Engineer: The target is an iron dependent repressor DNA binding domain protein from Eubacteriales: MIEKKEIYESGEDYLEAILMLSQTLDRVRAIDIVHKLGYSKPSVSIAMKNLKAKGFVEVIRNTITLTPKGLEIAEKMYERHKWVSEFFKTLGVPEDIATSDACKLEHHFSDETFNTLKKYFSNTEKLKNYIDSY

The starting nanobody, numbered sequentially rather than by an antibody scheme, is: EVQLVESGGGVVQPGGSLRLSCAASGFTRSDHVMYWYRQAAGIERELIASINYAGVPHYADSVKGRFTISRDNSENTMYLQMNSLRAEDTGLYYCVKTRTPKDPPSPSPLVWGQGTLVTVSS

Predicted structure:
Amino acid sequence: MIEKKEIYESGEDYLEAILMLSQTLDRVRAIDIVHKLGYSKPSVSIAMKNLKAKGFVEVIRNTITLTPKGLEIAEKMYERHKWVSEFFKTLGVPEDIATSDACKLEHHFSDETFNTLKKYFSNTEKLKNYIDSY
Amino acid sequence: EVQLVESGGGVVQPGGSLRLSCAASGFTRSDHVMYWYRQAAGIERELIASINYAGVPHYADSVKGRFTISRDNSENTMYLQMNSLRAEDTGLYYCVKTRTPKDPPSPSPLVWGQGTLVTVSS
Repeated sequence: MIEKKEIYESGEDYLEAILMLSQTLDRVRAIDIVHKLGYSKPSVSIAMKNLKAKGFVEVIRNTITLTPKGLEIAEKMYERHKWVSEFFKTLGVPEDIATSDACKLEHHFSDETFNTLKKYFSNTEKLKNYIDSY
Repeated sequence: EVQLVESGGGVVQPGGSLRLSCAASGFTRSDHVMYWYRQAAGIERELIASINYAGVPHYADSVKGRFTISRDNSENTMYLQMNSLRAEDTGLYYCVKTRTPKDPPSPSPLVWGQGTLVTVSS
């Protein structure tokens, strides 16, 4: 189904989580990822080792940071999550459902499809008018 | 609020060198990852280098071997030594860091400087 990538959906979730946690924490540690994502500590530890080996993160002095490769993916996923979540909320989807569905969808857009959606619906007035036309 | 101020841009011949600086003013220790982005006219920003608080660097393939990033945590300053410059290195260079709780809330997860212009021409 999905073309083989250097990183899978779960890896993208980890990278996005690290970026999001940096906004609320001075330092991001594996335990913070455990609490945010609800995965086991061994699973998170293995994931960080794998992401480090592929050049997406660094782990030093119990702190996890994003490399250029890692930040590029994390920022893309963060943007998609934010945009899709707000789009669904604007359409009337309850916040918890909108956020959950955004997490599911953000990994599955081509750049072309996502950018086209953003372009067409980026104007708040266009989106509001579209919703009002129901 | 932390401000990022870049300096050291200028005009240089191909093969030349420049050293960019990024000073983090305002407040606090550099517990953040610092990044250099660049943007040539008509092209999206390119992330070219990073350095974490422990001084571990990473580079994009386009600059690997020619550029060296470093930081001085005691001065809250990051540097980019650019050697063997080429015409394609021309662009606006931005210093960037990850947003932290000490920064004002923002939709963007990153804090950006104003940029310093690098021109590589004969």

Analyst: All structures and outcomes here come from computation, not experiment.

Engineer: Quick sanity check on the binder edits Y35K/P101S: gain, loss, or wash?

Analyst: A large predicted loss, so the start remains the reference. In CDR1, Tyr35 hydrogen-bonds to the target's Leu66 backbone and rests against its Leu71, while Pro101 in CDR3 covers target Gln23, Thr24 and Leu25. The variant has no reliable pose, and this step cannot separate the two edits.

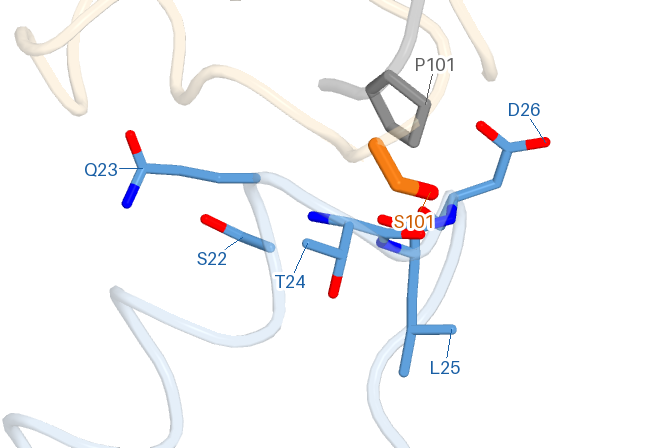
P101S is overlaid on the earlier pose near target Gln23, Thr24 and Leu25, with the old side chain gray, the new one orange and target residues blue. Throughout, dashed lines are the polar contacts of just the one model drawn; the description keeps to bonds found in a majority of the models.

Engineer: Does A54D make this a weaker binder?

Analyst: Yes, far weaker by prediction, so it is dropped. Ala54 in CDR2 lies against target Ile60, and with aspartate the binder cannot be placed confidently. A charge beside that hydrophobic side chain may be costly, at least in this sequence.

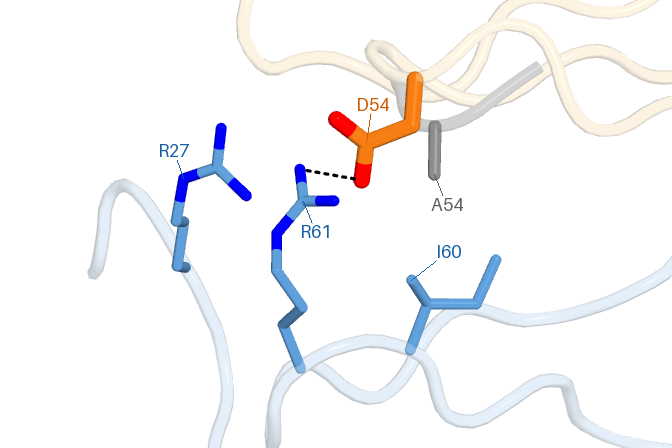
A54D is shown with target Arg27, Ile60 and Arg61.

Engineer: Should H58F be considered a downgrade from the reference?

Analyst: Yes, a steep predicted downgrade. His58 in CDR2 sits against target Thr67 and Pro68, and no dependable pose emerges with phenylalanine. Both have flat rings, so histidine's polar nitrogens or smaller size may matter.

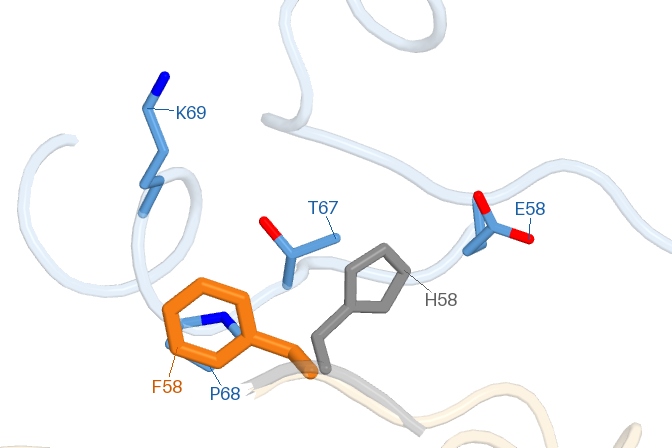
H58F is laid onto the earlier pose beside target Glu58, Thr67 and Pro68.

Engineer: Is the D31R/A54D variant a weaker or stronger partner for the target?

Analyst: Stronger, the predictions say, and it becomes the reference. In CDR1, Asp31 leans on target Arg27, whereas Arg31 only grazes that residue and Asp26. Binder Asp54 keeps alanine's contact with target Ile60. Framework Leu47 gains target Glu72, while binder Tyr53 loses target Thr63 and its hydrogen bond to the Ile60 backbone.

Since A54D alone fares badly, D31R makes the difference in this pairing. Perhaps it offsets the added negative charge, but the contacts leave the reason unclear.

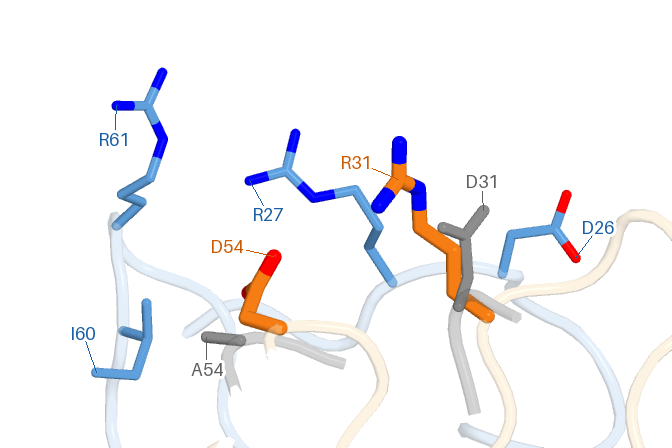
D31R/A54D is shown with target Asp26, Arg27, Ile60 and Arg61.

Engineer: What is the net effect on binding when the reference takes T98V?

Analyst: A net predicted gain, and the edit is carried forward. Thr98 in CDR3 hardly reaches target Ser22, but valine nestles against Leu19, Ser22 and Gln23 on that helix. Swapping a hydroxyl for a methyl keeps the branched shape and probably suits the leucine better. The gain comes despite binder Val56 losing target Glu58, and binder Pro101 losing target Gln23 and Thr24.

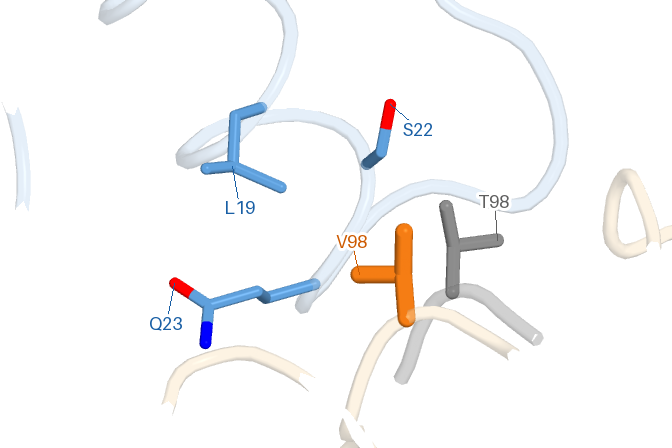
T98V is shown with target Leu19, Ser22 and Gln23.

Engineer: Hypothetically, would Y35Q make binding worse or better?

Analyst: Far worse, as modelled, with no trustworthy pose. Glutamine can donate a hydrogen bond, but it probably cannot both reach the target's Leu66 backbone and cover its Leu71 as tyrosine does.

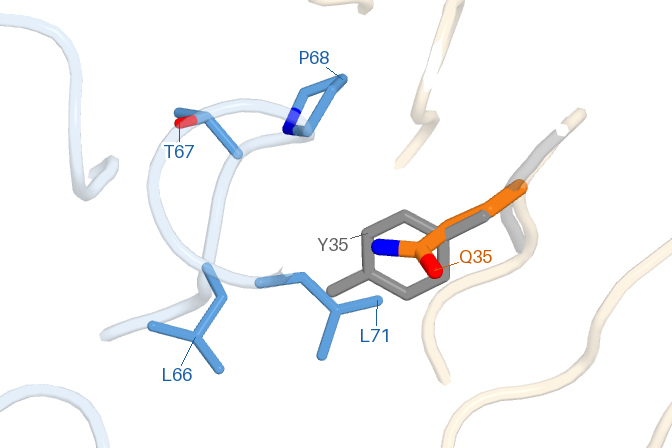
Y35Q is laid onto the earlier pose near target Leu66, Pro68 and Leu71.

Engineer: A quick check on P109N: gain, loss, or wash?

Analyst: A large computed loss. Pro109 in CDR3 fits against target Leu19 and Tyr78, and the variant's placement is uncertain. Asparagine likely gives up both a nonpolar surface and the ring's restraint on the loop.

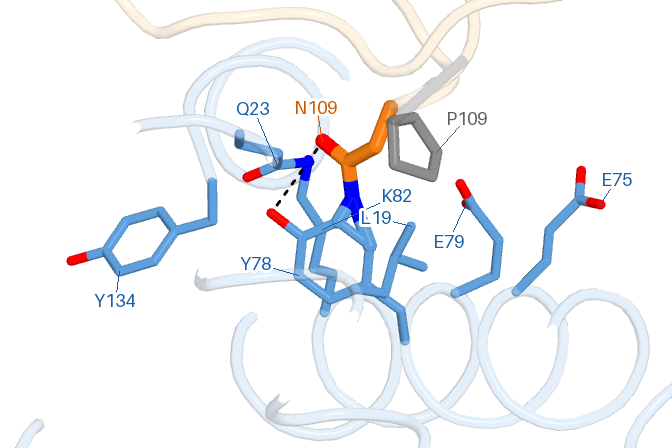
P109N is shown with target residues including Leu19, Glu75 and Tyr78.

Engineer: Can you tell me whether T100L weakens the binder?

Analyst: Yes, it is predicted to be weaker, so the reference stands. Thr100 in CDR3 just brushes target Gln23, and leucine only skims Ser22, Gln23 and Leu25 there. Binder Pro101 regains target Gln23 and Thr24, and the binder's Pro107 backbone hydrogen-bonds to target Lys82. However, binder Val98 loses target Ser22 and Gln23, which may outweigh those additions.

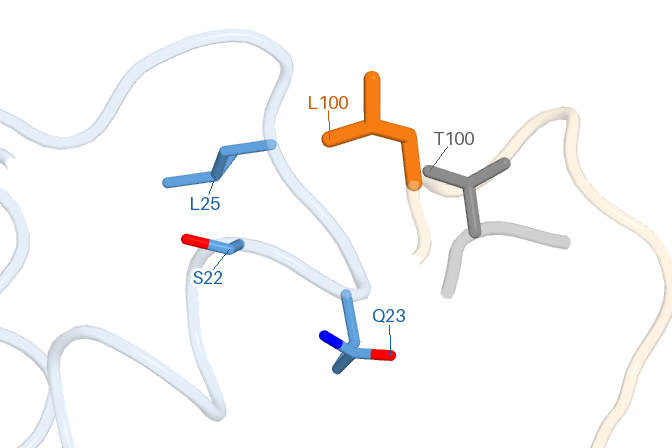
T100L is shown with target Ser22, Gln23 and Leu25.

Engineer: Does S50T count as a downgrade from the reference?

Analyst: Yes, a severe one in the predictions. Either side chain at this CDR2 position touches target Pro68. Binder Asn52 and Tyr53 pick up contacts, but the hydrogen bonds from binder Tyr35 to target Leu66 and from binder His58 to target Glu58 disappear. The extra methyl may crowd a tight spot and shift its neighbours.

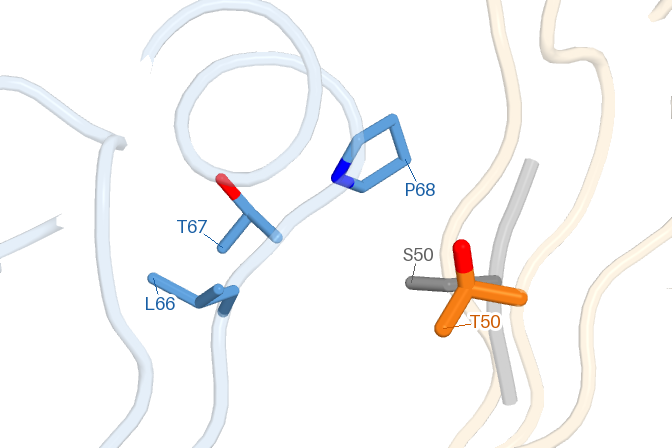
S50T is shown with target Leu66, Thr67 and Pro68.

Engineer: Is the H58T variant a weaker or stronger partner?

Analyst: Much weaker, by prediction. In the reference, binder His58 hydrogen-bonds to target Glu58 and lies against it, Thr67 and Pro68. Threonine keeps only the proline contact, and binder Leu110 also loses target Leu71. Taken with the phenylalanine step, this suggests the site needs both reach and polarity.

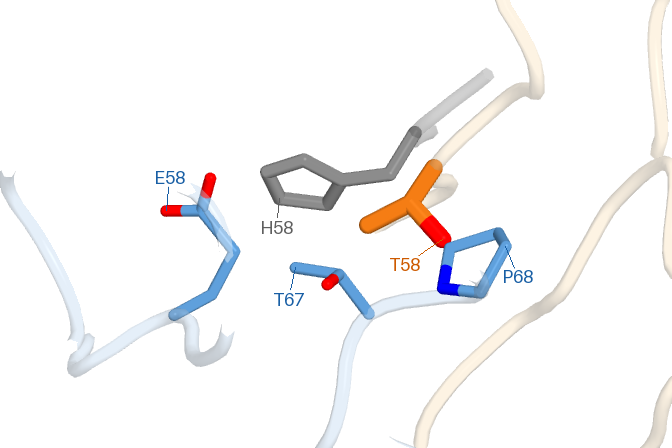
H58T is shown with target Glu58, Thr67 and Pro68.

Engineer: What net effect does R29L have on binding?

Analyst: A computed gain, making this the new reference. Neither residue at this CDR1 position keeps a steady contact with the target. Elsewhere, framework Tyr37 settles against target Glu75 and binder Tyr53 hydrogen-bonds to the target's Asp26 backbone, though framework Glu44 approaches the like-charged target Asp111. The benefit looks indirect, perhaps through loop shape.

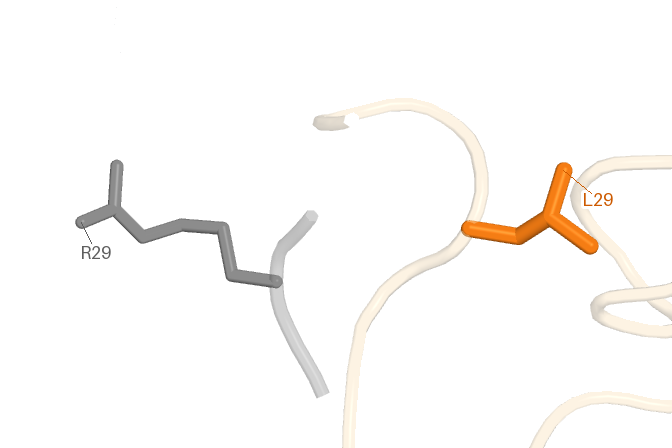
R29L is shown with the old binder laid onto the new pose and no target residue close enough to draw.

Engineer: Would S50L/R99L make binding worse or better?

Analyst: It is expected to be far worse. Binder Leu50 meets target Thr67 instead of Pro68. In CDR3, Arg99's faint touch on target Gln23 becomes a hydrogen bond from the Leu99 backbone. Binder Tyr35 again loses its bond to target Leu66, as with S50T, so crowding at position 50 is plausible, though this step isolates neither edit.

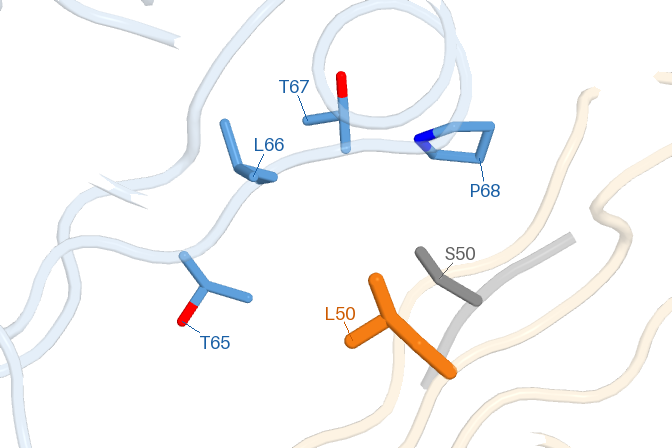
S50L is shown with target Thr65, Leu66, Thr67 and Pro68.

Engineer: And L110I: gain, loss, or wash?

Analyst: A large predicted loss. Leu110 in CDR3 rests on target Leu71 and Glu75, and isoleucine yields no convincing pose. The two are the same size, so branching nearer the backbone may spoil the fit against this helix.

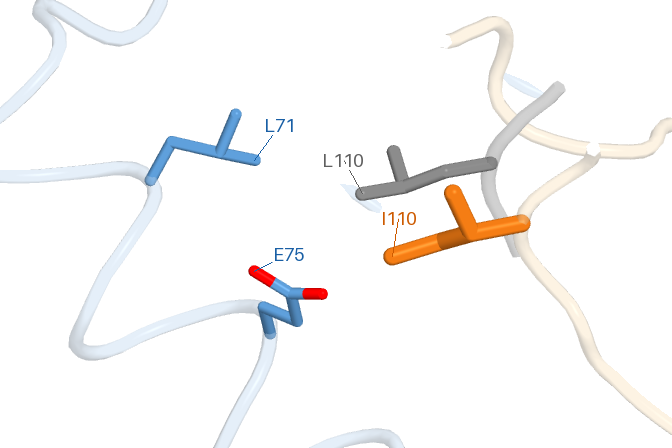
L110I is shown with target Leu71 and Glu75.

Engineer: I wonder whether V33G/V56Y gives a weaker binder.

Analyst: Yes, far weaker as modelled. In CDR1, glycine gives up Val33's contact with target Thr65. In CDR2, Tyr56 meets target Ile60 just as valine does, adding no partner. Framework packing against target Glu72 and Glu75 also recedes. A cavity, extra bulk or both could be responsible.

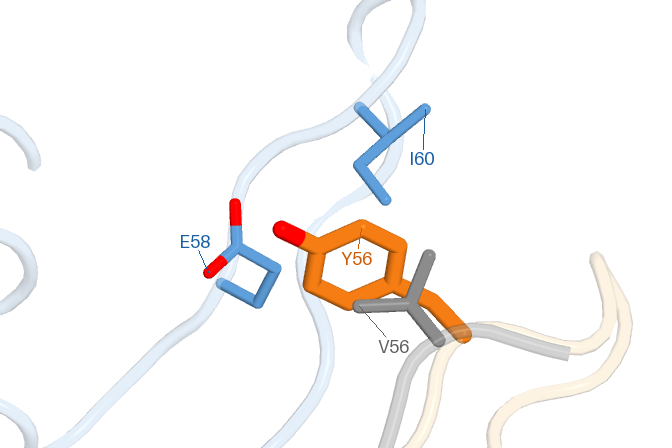
V56Y is shown with target Glu58 and Ile60.

Engineer: Should we regard V98L/P109Y as a downgrade?

Analyst: Yes, a predicted downgrade. Binder Leu98 keeps target Leu19 but trades Ser22 and Gln23 for Leu71. Binder Tyr109 retains target Leu19 and Tyr78 and adds hydrogen bonds to Glu75, Glu79 and, through its own backbone, Gln23. Binder Val56 loses target Ile60, which its CDR2 neighbours take up. These richer contacts do not explain the decline.

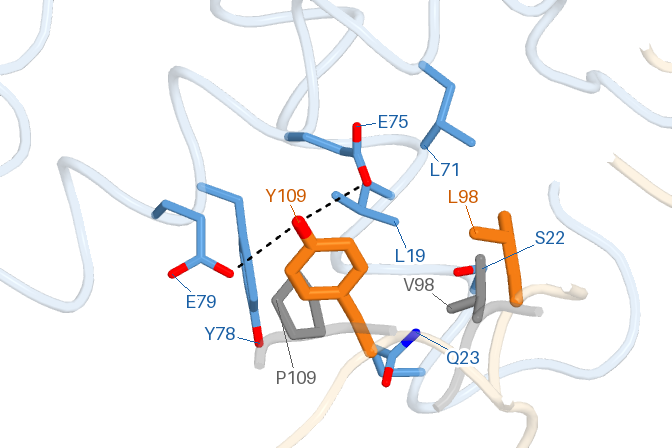
V98L/P109Y is shown with target residues including Leu19, Gln23, Leu71, Glu75, Tyr78 and Glu79.

Engineer: Which design ranks best overall?

Analyst: The one carrying R29L/D31R/A54D/T98V, which is predicted to bind far better than the start and has a confidently modelled interface: EVQLVESGGGVVQPGGSLRLSCAASGFTLSRHVMYWYRQAAGIERELIASINYDGVPHYADSVKGRFTISRDNSENTMYLQMNSLRAEDTGLYYCVKVRTPKDPPSPSPLVWGQGTLVTVSS

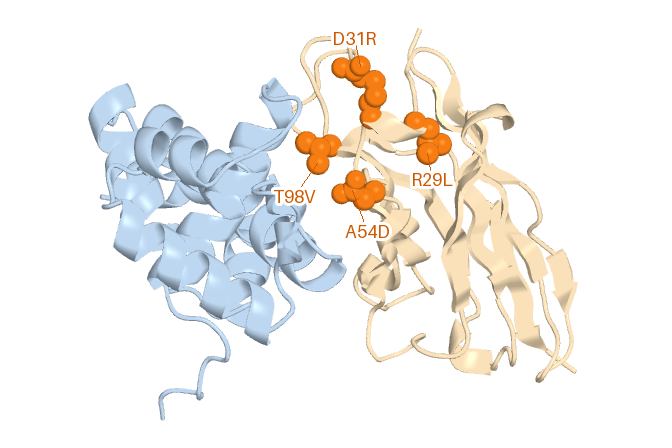
The whole final complex is shown with the target pale blue, the binder pale orange and side chains that differ from the start as orange spheres.

Engineer: What does this target want from a binder?

Analyst: The predictions favor rings that both pack and hydrogen-bond: binder Tyr35 at target Leu66 and Leu71, and binder His58 at target Glu58, Thr67 and Pro68. Binder position 50 does best with a small serine against that proline. Along the target helices bearing Leu19, Leu71 and Tyr78, they favor the binder's closely fitting nonpolar Val98, Pro109 and Leu110. Framework Tyr37 and Leu47 also make contacts, though no step varies them.

They also favor binder Leu29, and Arg31 together with Asp54, which in the final model form salt bridges to target Asp26 and Arg61 respectively. In the binder, they disfavor Asp54 without Arg31, extra bulk at 50, leucine at 100, isoleucine at 110, replacing Tyr35 or His58, and the V33G/V56Y pair. More contacts alone do not ensure better predicted binding.